Student: The target is the F5/8 type C domain of the non-catalytic subunit of pseutarin-C, a venom prothrombin activator from Pseudonaja textilis.

Target sequence: CSVPLGMESGAIKNSEITASSYKKTWWSSWEPSLARLNLEGGTNAWQPEVNNKDQWLQIDLQHLTKITSIITQGATSMTTSMYVKTFSIHYTDDNSTWKPYLDVRTSMEKVFTGNINSDGHVKHFFKPPILSRFIRIIPKTWNQYIALRIELFGC

Starting minibinder: SWNMIIRILRREIRLLKRLRRKRRKIKKKIKKAEGEEKEKLKQEEFKVKSEIDDTIDFILILILWYIKRNPGLAKKLIAATLKMLASA

Predicted starting complex, target first:
Amino acid sequence: CSVPLGMESGAIKNSEITASSYKKTWWSSWEPSLARLNLEGGTNAWQPEVNNKDQWLQIDLQHLTKITSIITQGATSMTTSMYVKTFSIHYTDDNSTWKPYLDVRTSMEKVFTGNINSDGHVKHFFKPPILSRFIRIIPKTWNQYIALRIELFGC
Amino acid sequence: SWNMIIRILRREIRLLKRLRRKRRKIKKKIKKAEGEEKEKLKQEEFKVKSEIDDTIDFILILILWYIKRNPGLAKKLIAATLKMLASA
Repeated sequence: CSVPLGMESGAIKNSEITASSYKKTWWSSWEPSLARLNLEGGTNAWQPEVNNKDQWLQIDLQHLTKITSIITQGATSMTTSMYVKTFSIHYTDDNSTWKPYLDVRTSMEKVFTGNINSDGHVKHFFKPPILSRFIRIIPKTWNQYIALRIELFGC
Repeated sequence: SWNMIIRILRREIRLLKRLRRKRRKIKKKIKKAEGEEKEKLKQEEFKVKSEIDDTIDFILILILWYIKRNPGLAKKLIAATLKMLASA
């Protein structure tokens, strides 16, 4: 149970990727639908409108899905190397109440160690796996600006 | 065209210089501020920093776009841009 769920391939459609906000200038847009692993281009990732701990990127998998791992990646603008250093995961099985993914040792919200550069992949396994239709990635700390590209794995 | 690119670059570089002056003024206010006012000023300073970075990004993208279409003019455009940065 480790098949890519479709961020990179496009099996997850643009309309199925949403966020709390996204950064837009008159000449560029860092939309949620750009948060796709290995996407290339001038604006090739999601950036929120403001950089704080209240921001999230959401994936609607359309069906209850077993999510077993995630890969995260940052991005580069012309002037900056941008990436999420740590993040948490929220999910919902009833479309109304979001649950934090908990650290089994502490029973507190798990904070994952994310990227250390703008282009590398960092993979984390969910043990136990997440069984959910909706999943949110919640940046906690970042280098300069939040920027995120991801792939989800499961079945 | 050349004239259009030079006009846009000059406009953006003037904006960049204004934003950098604004950021310096905010930083001076932060050194004297305390409590809630200091936090508001830090948020304002970050917004101006973001505008500066966005302006620099656009300038670089415009230069690269023009050079890609006009590779023989690369040295001329770079020289013109540096002259604009050195002026008021």

All structures and binding effects discussed here are computed predictions, which only experiments could confirm.

What does the binder mutation S50Q do?

Tutor: Its predicted effect is neutral, so the starting design remains the reference, the best design so far and the one each new design is built on. On the binder's helix 2, S50 only grazes target K23 and Y145. The longer glutamine rests against Y145, but binder F46, D53 and I56 lose their packing with target N51, Y145 and T79, respectively, which may cancel the gain.

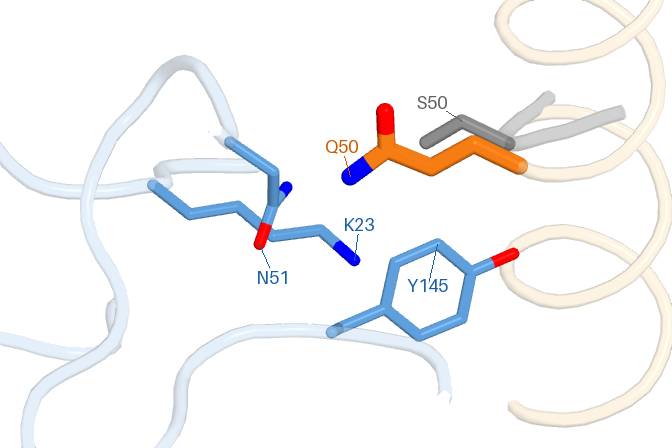
S50Q near target K23, N51 and Y145, with the old side chain gray, the new one orange and target residues blue. Dashes in these pictures mark polar contacts in a single prediction; only those that persist from model to model count as bonds in the text.

Student: What if S50Q comes with W2F and I56K?

Tutor: That design scores slightly above the reference and replaces it, carrying all three mutations forward. Q50 again lies against target Y145. I56 packs against target T79, whereas lysine hardly reaches it, and position 2, in helix 1, has no stable target contact either way. Since S50Q alone is neutral, its companions probably contribute, but the contacts do not show how.

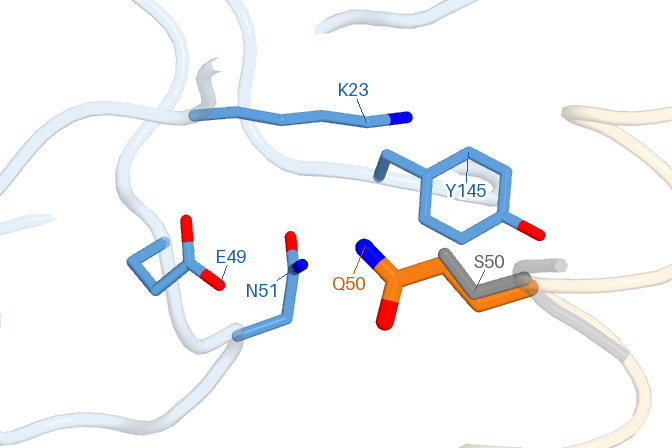
S50Q with target K23, E49, N51 and Y145.

Student: How do F46D and K49L fare together?

Tutor: The predicted effect is strongly negative. In the reference, F46 leans on target N51 and Y145, while K49, a turn along helix 2, hydrogen-bonds to target Q144 and Y145. The mutant cannot be placed reliably on the target. Leucine's side chain cannot form those bonds, and aspartate puts a charge in place of a ring, so either could be responsible.

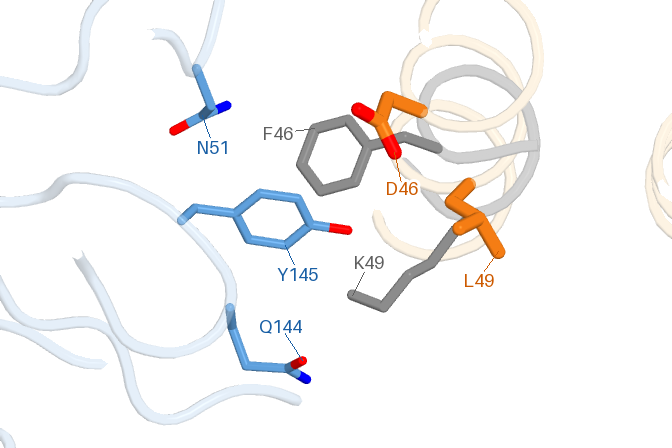
F46D and K49L with target N51, Q144 and Y145.

Student: What about T55I, I61L and A79L?

Tutor: They score level with the reference and are not kept. On helix 2, I61 contacts target M78, while leucine turns to target W27, trading one hydrophobic neighbor for another. Binder D57 also loses its packing against target T79. Position 55 in helix 2 and position 79 in helix 3 of the binder make no lasting target contact before or after.

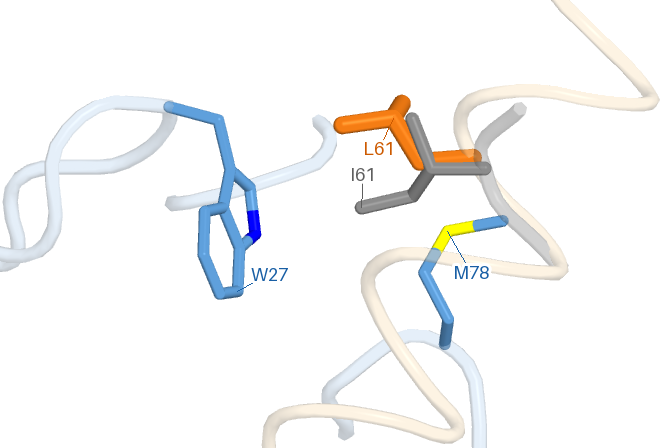
I61L beside target W27 and M78.

Student: What happens with D57I alone?

Tutor: It scores far below the reference. D57, on helix 2, hydrogen-bonds to target S77 and T79, including the backbone of T79, and packs against M78 and T79. With isoleucine, no dependable binding arrangement is predicted. A carboxylate can accept hydrogen bonds from a loop's hydroxyls and backbone amides, and hydrophobic bulk apparently cannot make up for them.

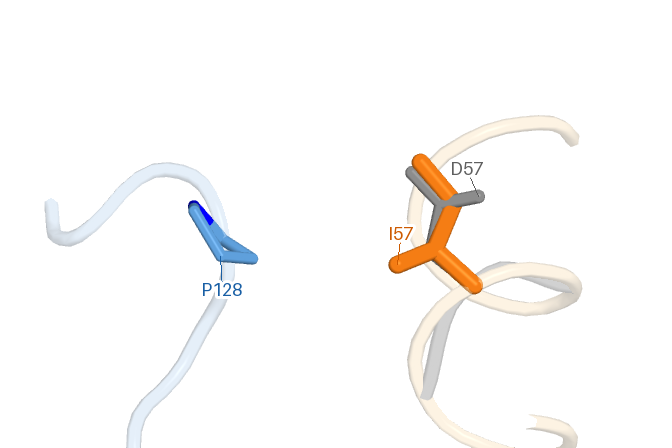
D57I with target P128, the old binder superimposed on the new pose.

Student: And reverting to serine with Q50S?

Tutor: The predicted effect is negligible, and Q50 stays. Serine also packs against target Y145 here. Binder K49 gains a backbone hydrogen bond with that tyrosine, while binder D57 stops packing against target T79. In this setting, either polar side chain seems adequate.

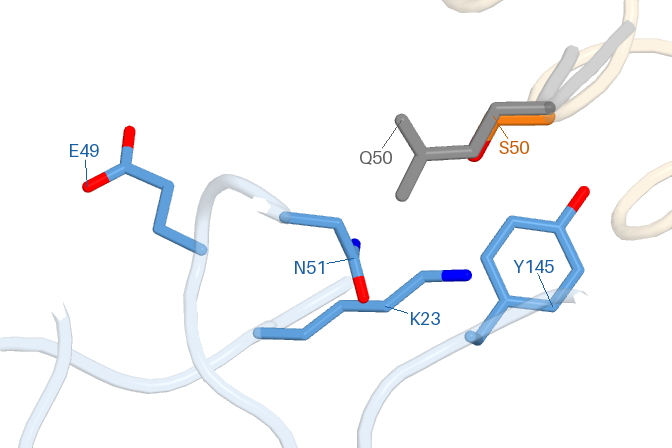
Q50S with target K23, E49, N51 and Y145.

Student: What does an aromatic ring do, as in I61Y?

Tutor: The design scores about even with the reference, which keeps I61. Tyrosine reaches target W27 as well as M78, the isoleucine's partner, and binder D57 shifts its packing from M78 to W27. There seems to be room for a ring, but no predicted reward for it.

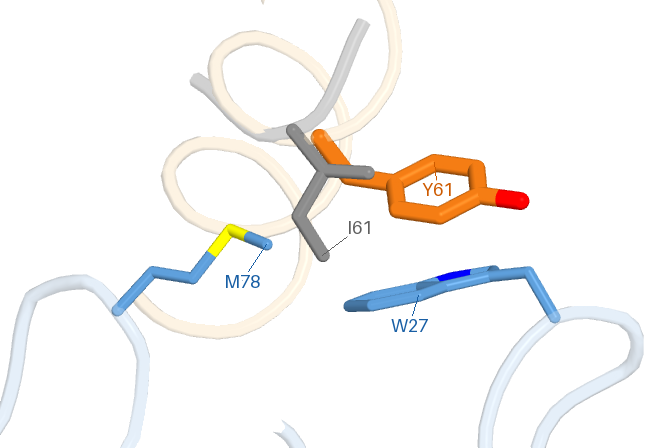
I61Y alongside target W27 and M78.

Student: How about E12M, K56I and A79I?

Tutor: Their combined predicted effect is neutral, so none is retained. Unlike glutamate, M12 in helix 1 settles against target W26. Binder position 56 only brushes target T79 with either side chain, and binder position 79 still has no stable partner on the target. Q50 gains packing with target K23, but K49 loses its bond to target Q144 and D53 its packing with target Y145, perhaps offsetting the gains.

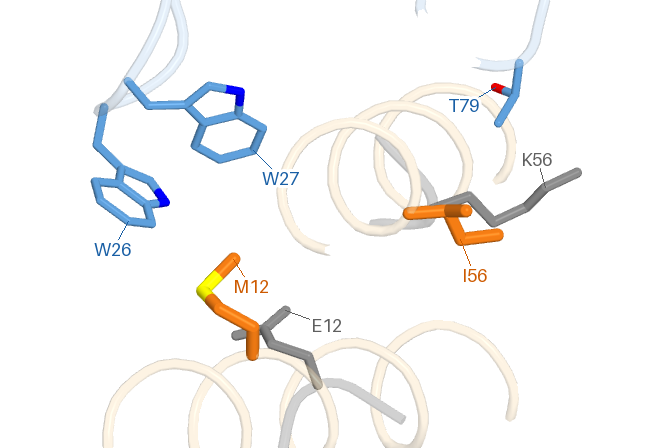
E12M and K56I with target W26, W27 and T79.

Student: What does I61M give?

Tutor: No appreciable change in predicted binding, so the reference stands. The flexible methionine lies against target W27 instead of M78, and binder D57 also picks up contact with W27. As with leucine, one nonpolar contact appears to substitute for another.

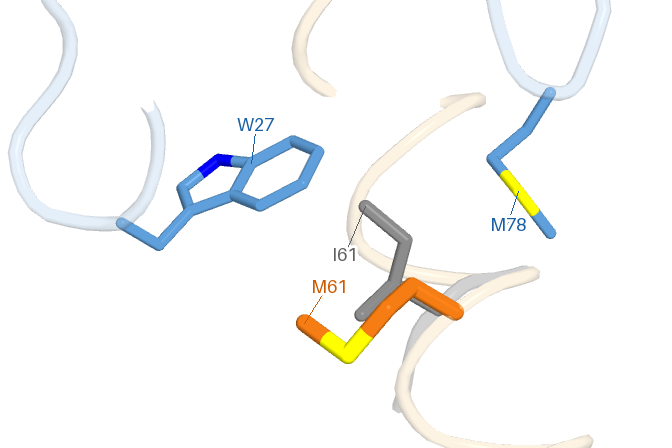
I61M near target W27 and M78.

Student: And F46N?

Tutor: The predicted effect is slightly positive, and this becomes the reference. Asparagine gives up the ring's packing against target N51 and Y145 and makes no consistent contact itself. However, binder Q50 now hydrogen-bonds to N51 and gains a backbone hydrogen bond with Y145. Removing the bulky ring may let the glutamine settle between those target loops.

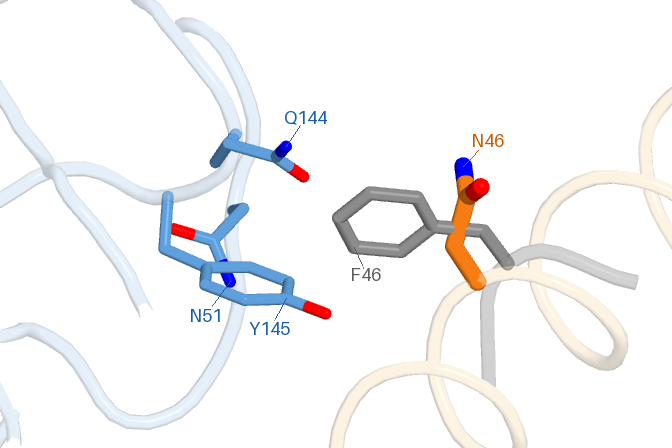
F46N with target N51, Q144 and Y145.

Student: What comes of pairing D57Q with F58Y?

Tutor: The pair scores far below the reference, with no trustworthy placement on the target. Before mutation, D57 bonds to target S77 and T79, and its neighbor F58 nestles against target W26 and W27. Glutamine is longer than aspartate and uncharged, while tyrosine adds a hydroxyl beside the tryptophans. The D57I result makes losing aspartate a plausible cause, but F58Y may contribute too.

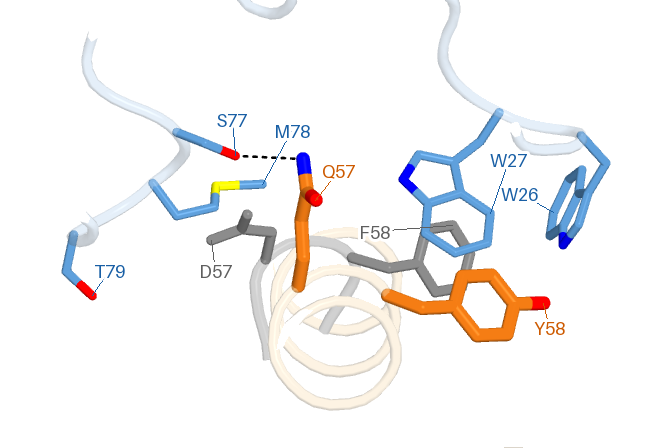
D57Q and F58Y with target W26, W27, S77, M78 and T79.

Student: How does the design with R20E, L62V and K75R compare?

Tutor: It roughly ties with the reference and is set aside. These positions lie in helices 1, 2 and 3, respectively, and none holds a target contact before or after, which may explain why even a charge reversal matters little. Binder Q50 gains a hydrogen bond to target Q47 without evident benefit.

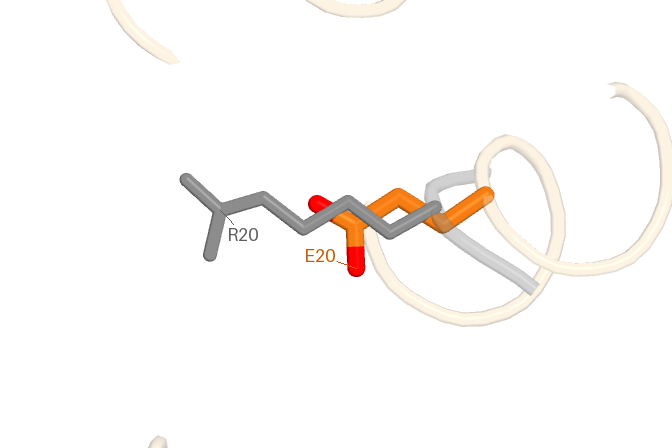
R20E, with no target residue near enough to be shown.

Student: What about K25R with N46M?

Tutor: The predicted effect is positive, and both mutations pass into the new reference. Position 25, in helix 1, has no persistent target contact as lysine or arginine. M46 just brushes target N51, where asparagine has no stable contact. Methionine generally suits a helix better than asparagine and might steady helix 2, but the contacts explain little, and neither mutation can take the credit alone.

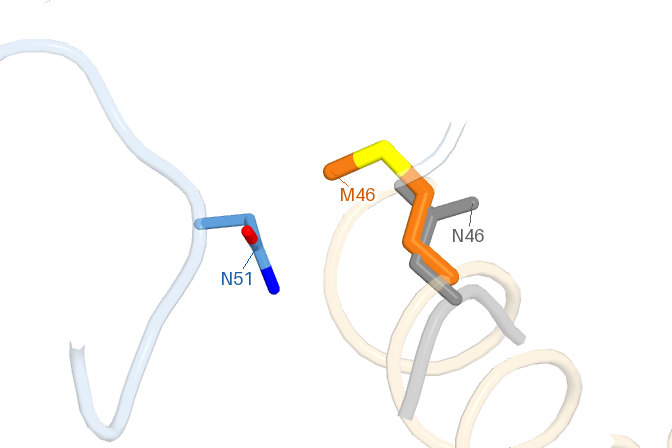
N46M beside target N51.

Student: What do L15M, K56L and I61M do together?

Tutor: They score on a par with the reference, which is unchanged. Position 15, in helix 1, does not engage the target in either form, and position 56 still only skims target T79. M61 replaces isoleucine's packing against target M78 with glancing contacts to W27 and M78. Binder D53 gains packing with target T80, while K49 loses its bond to target Q144 and its backbone bond with Y145.

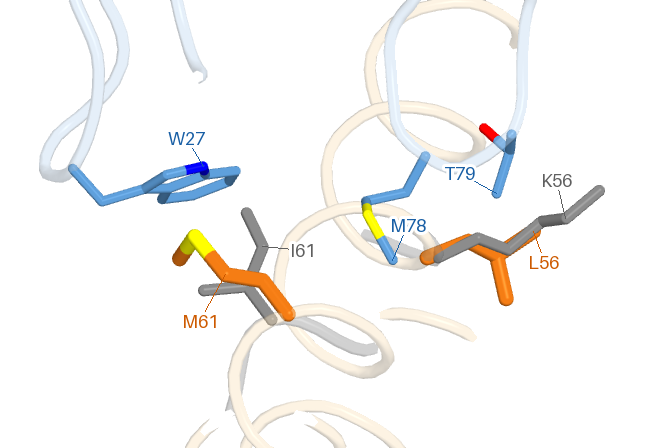
I61M and K56L with target W27, M78 and T79.

Student: And Q50V?

Tutor: Its predicted effect is strongly negative. In this reference, Q50 packs against target K23 and Y145, hydrogen-bonds to N51 and has a backbone bond with Y145. With valine, the binder's position becomes uncertain. Serine's earlier tolerance, though in a different reference, suggests that shortness is not the whole explanation. Valine lacks a polar group and branches close to the backbone, which may suit neither the site nor the helix.

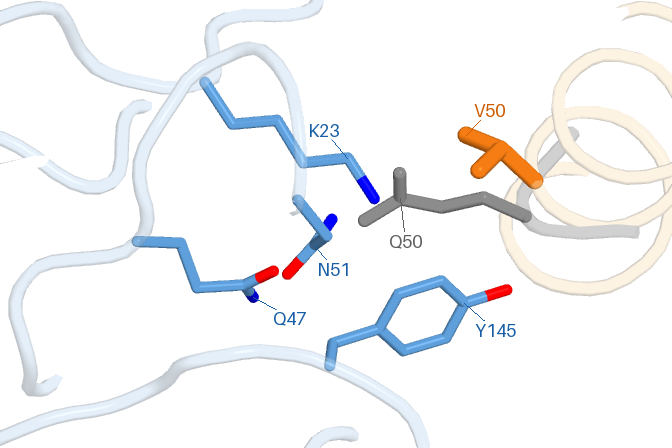
Q50V with target K23, Q47, N51 and Y145.

Student: How does I61M behave by itself in the current reference?

Tutor: It is again neutral in the predictions and is not adopted. Methionine exchanges target M78 for W27, while binder D54 loses packing with W27 and binder D57 with M78. These packing details seem able to shift at little cost.

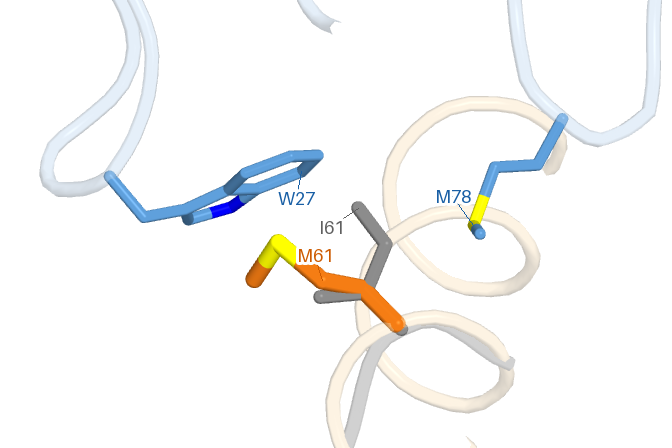
I61M with target W27 and M78.

Student: What about something smaller and more polar there, I61T?

Tutor: It scores about the same as the reference, so isoleucine stays. Threonine scarcely reaches target M78, which isoleucine packs against. Binder K56 gains packing with target T79, and D54 loses it with target W27. Close hydrophobic contact at position 61 therefore looks dispensable.

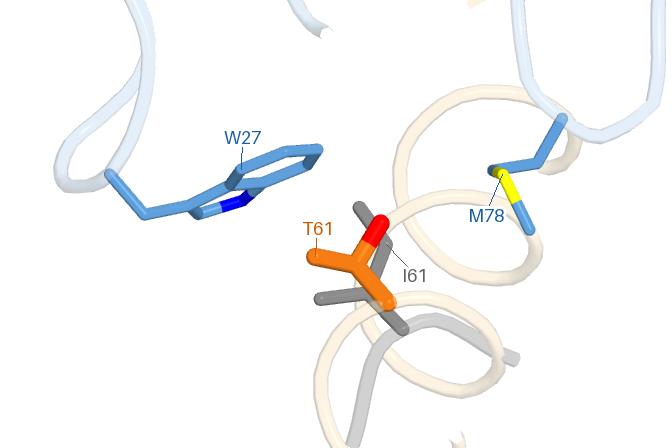
I61T next to target W27 and M78.

Student: What is the result of Q50L, D54Q and D57F?

Tutor: The design scores far below the reference, and no convincing complex emerges. The mutations remove the groups behind Q50's hydrogen bond to target N51, D54's salt bridge with target K23, and D57's bonds to the target loop from S77 to T79. Losing so much polar pairing along helix 2 is a likely cause, though each mutation's share is unknown.

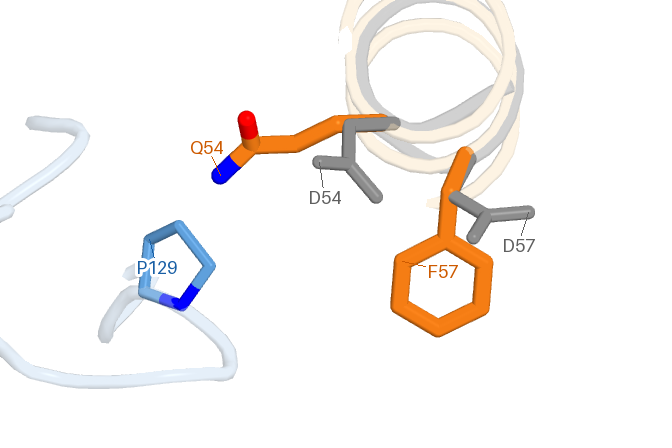
D57F and D54Q with target P129, the old binder overlaid on the new pose.

Student: And K49M?

Tutor: The predicted effect is large and negative. Lysine hydrogen-bonds to target Q144 and Y145, including a backbone bond, whereas methionine only grazes Y145. Binder D53 also loses its packing against that tyrosine. New packing by binder R11, D53 and K56 against target W26, T80 and T79, respectively, does not compensate. Methionine has a similar reach, so the missing charged amino group is probably what matters.

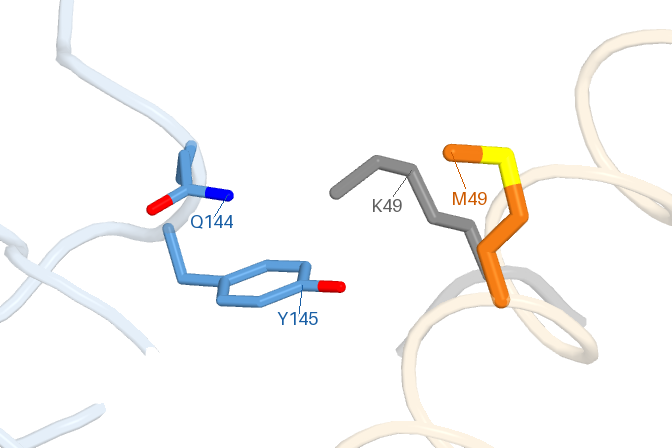
K49M with target Q144 and Y145.

Student: Which design is best overall?

Tutor: The one carrying W2F, K25R, F46M, S50Q and I56K relative to the start. It scores far above the starting design, and its interface is predicted with moderate confidence.

Final sequence: SFNMIIRILRREIRLLKRLRRKRRRIKKKIKKAEGEEKEKLKQEEMKVKQEIDDTKDFILILILWYIKRNPGLAKKLIAATLKMLASA

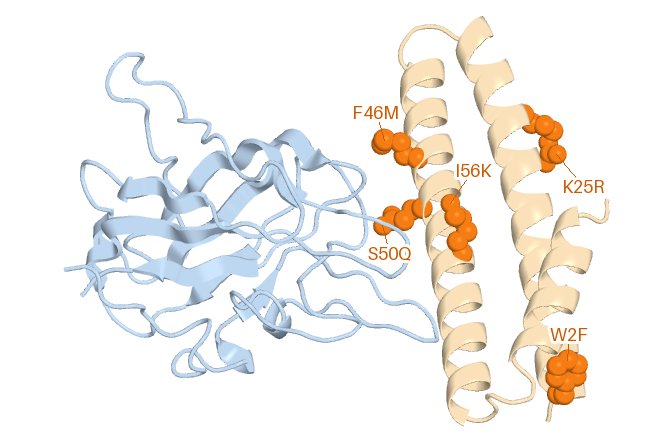
The whole final complex, with the target pale blue, the binder pale orange and side chains that differ from the start as orange spheres.

Student: What does this target want from a binder?

Tutor: The predictions favor a helix that presents polar side chains to the target's loops. The clearest cases are lysine at binder position 49, donating hydrogen bonds to target Q144 and Y145, and aspartate at 57, accepting them from the target's S77 to T79 loop. Position 50 favors a polar residue too: glutamine links target N51 and Y145, and serine is tolerated in an earlier reference.

Around these, binder D53 bonds to target Y145, D54 pairs with target K23, F58 rests on target W26 and W27, and L60 covers target M78. None of those binder residues is mutated alone, so their importance is inferred from the modelled contacts. Position 46 needs no aromatic ring, and the best design has methionine there. Positions 56 and 61 accept varied side chains.

What the predictions advise against is replacing the polar groups at 49, 50 or 57 with hydrophobic ones, even though a target tyrosine or methionine lies close by.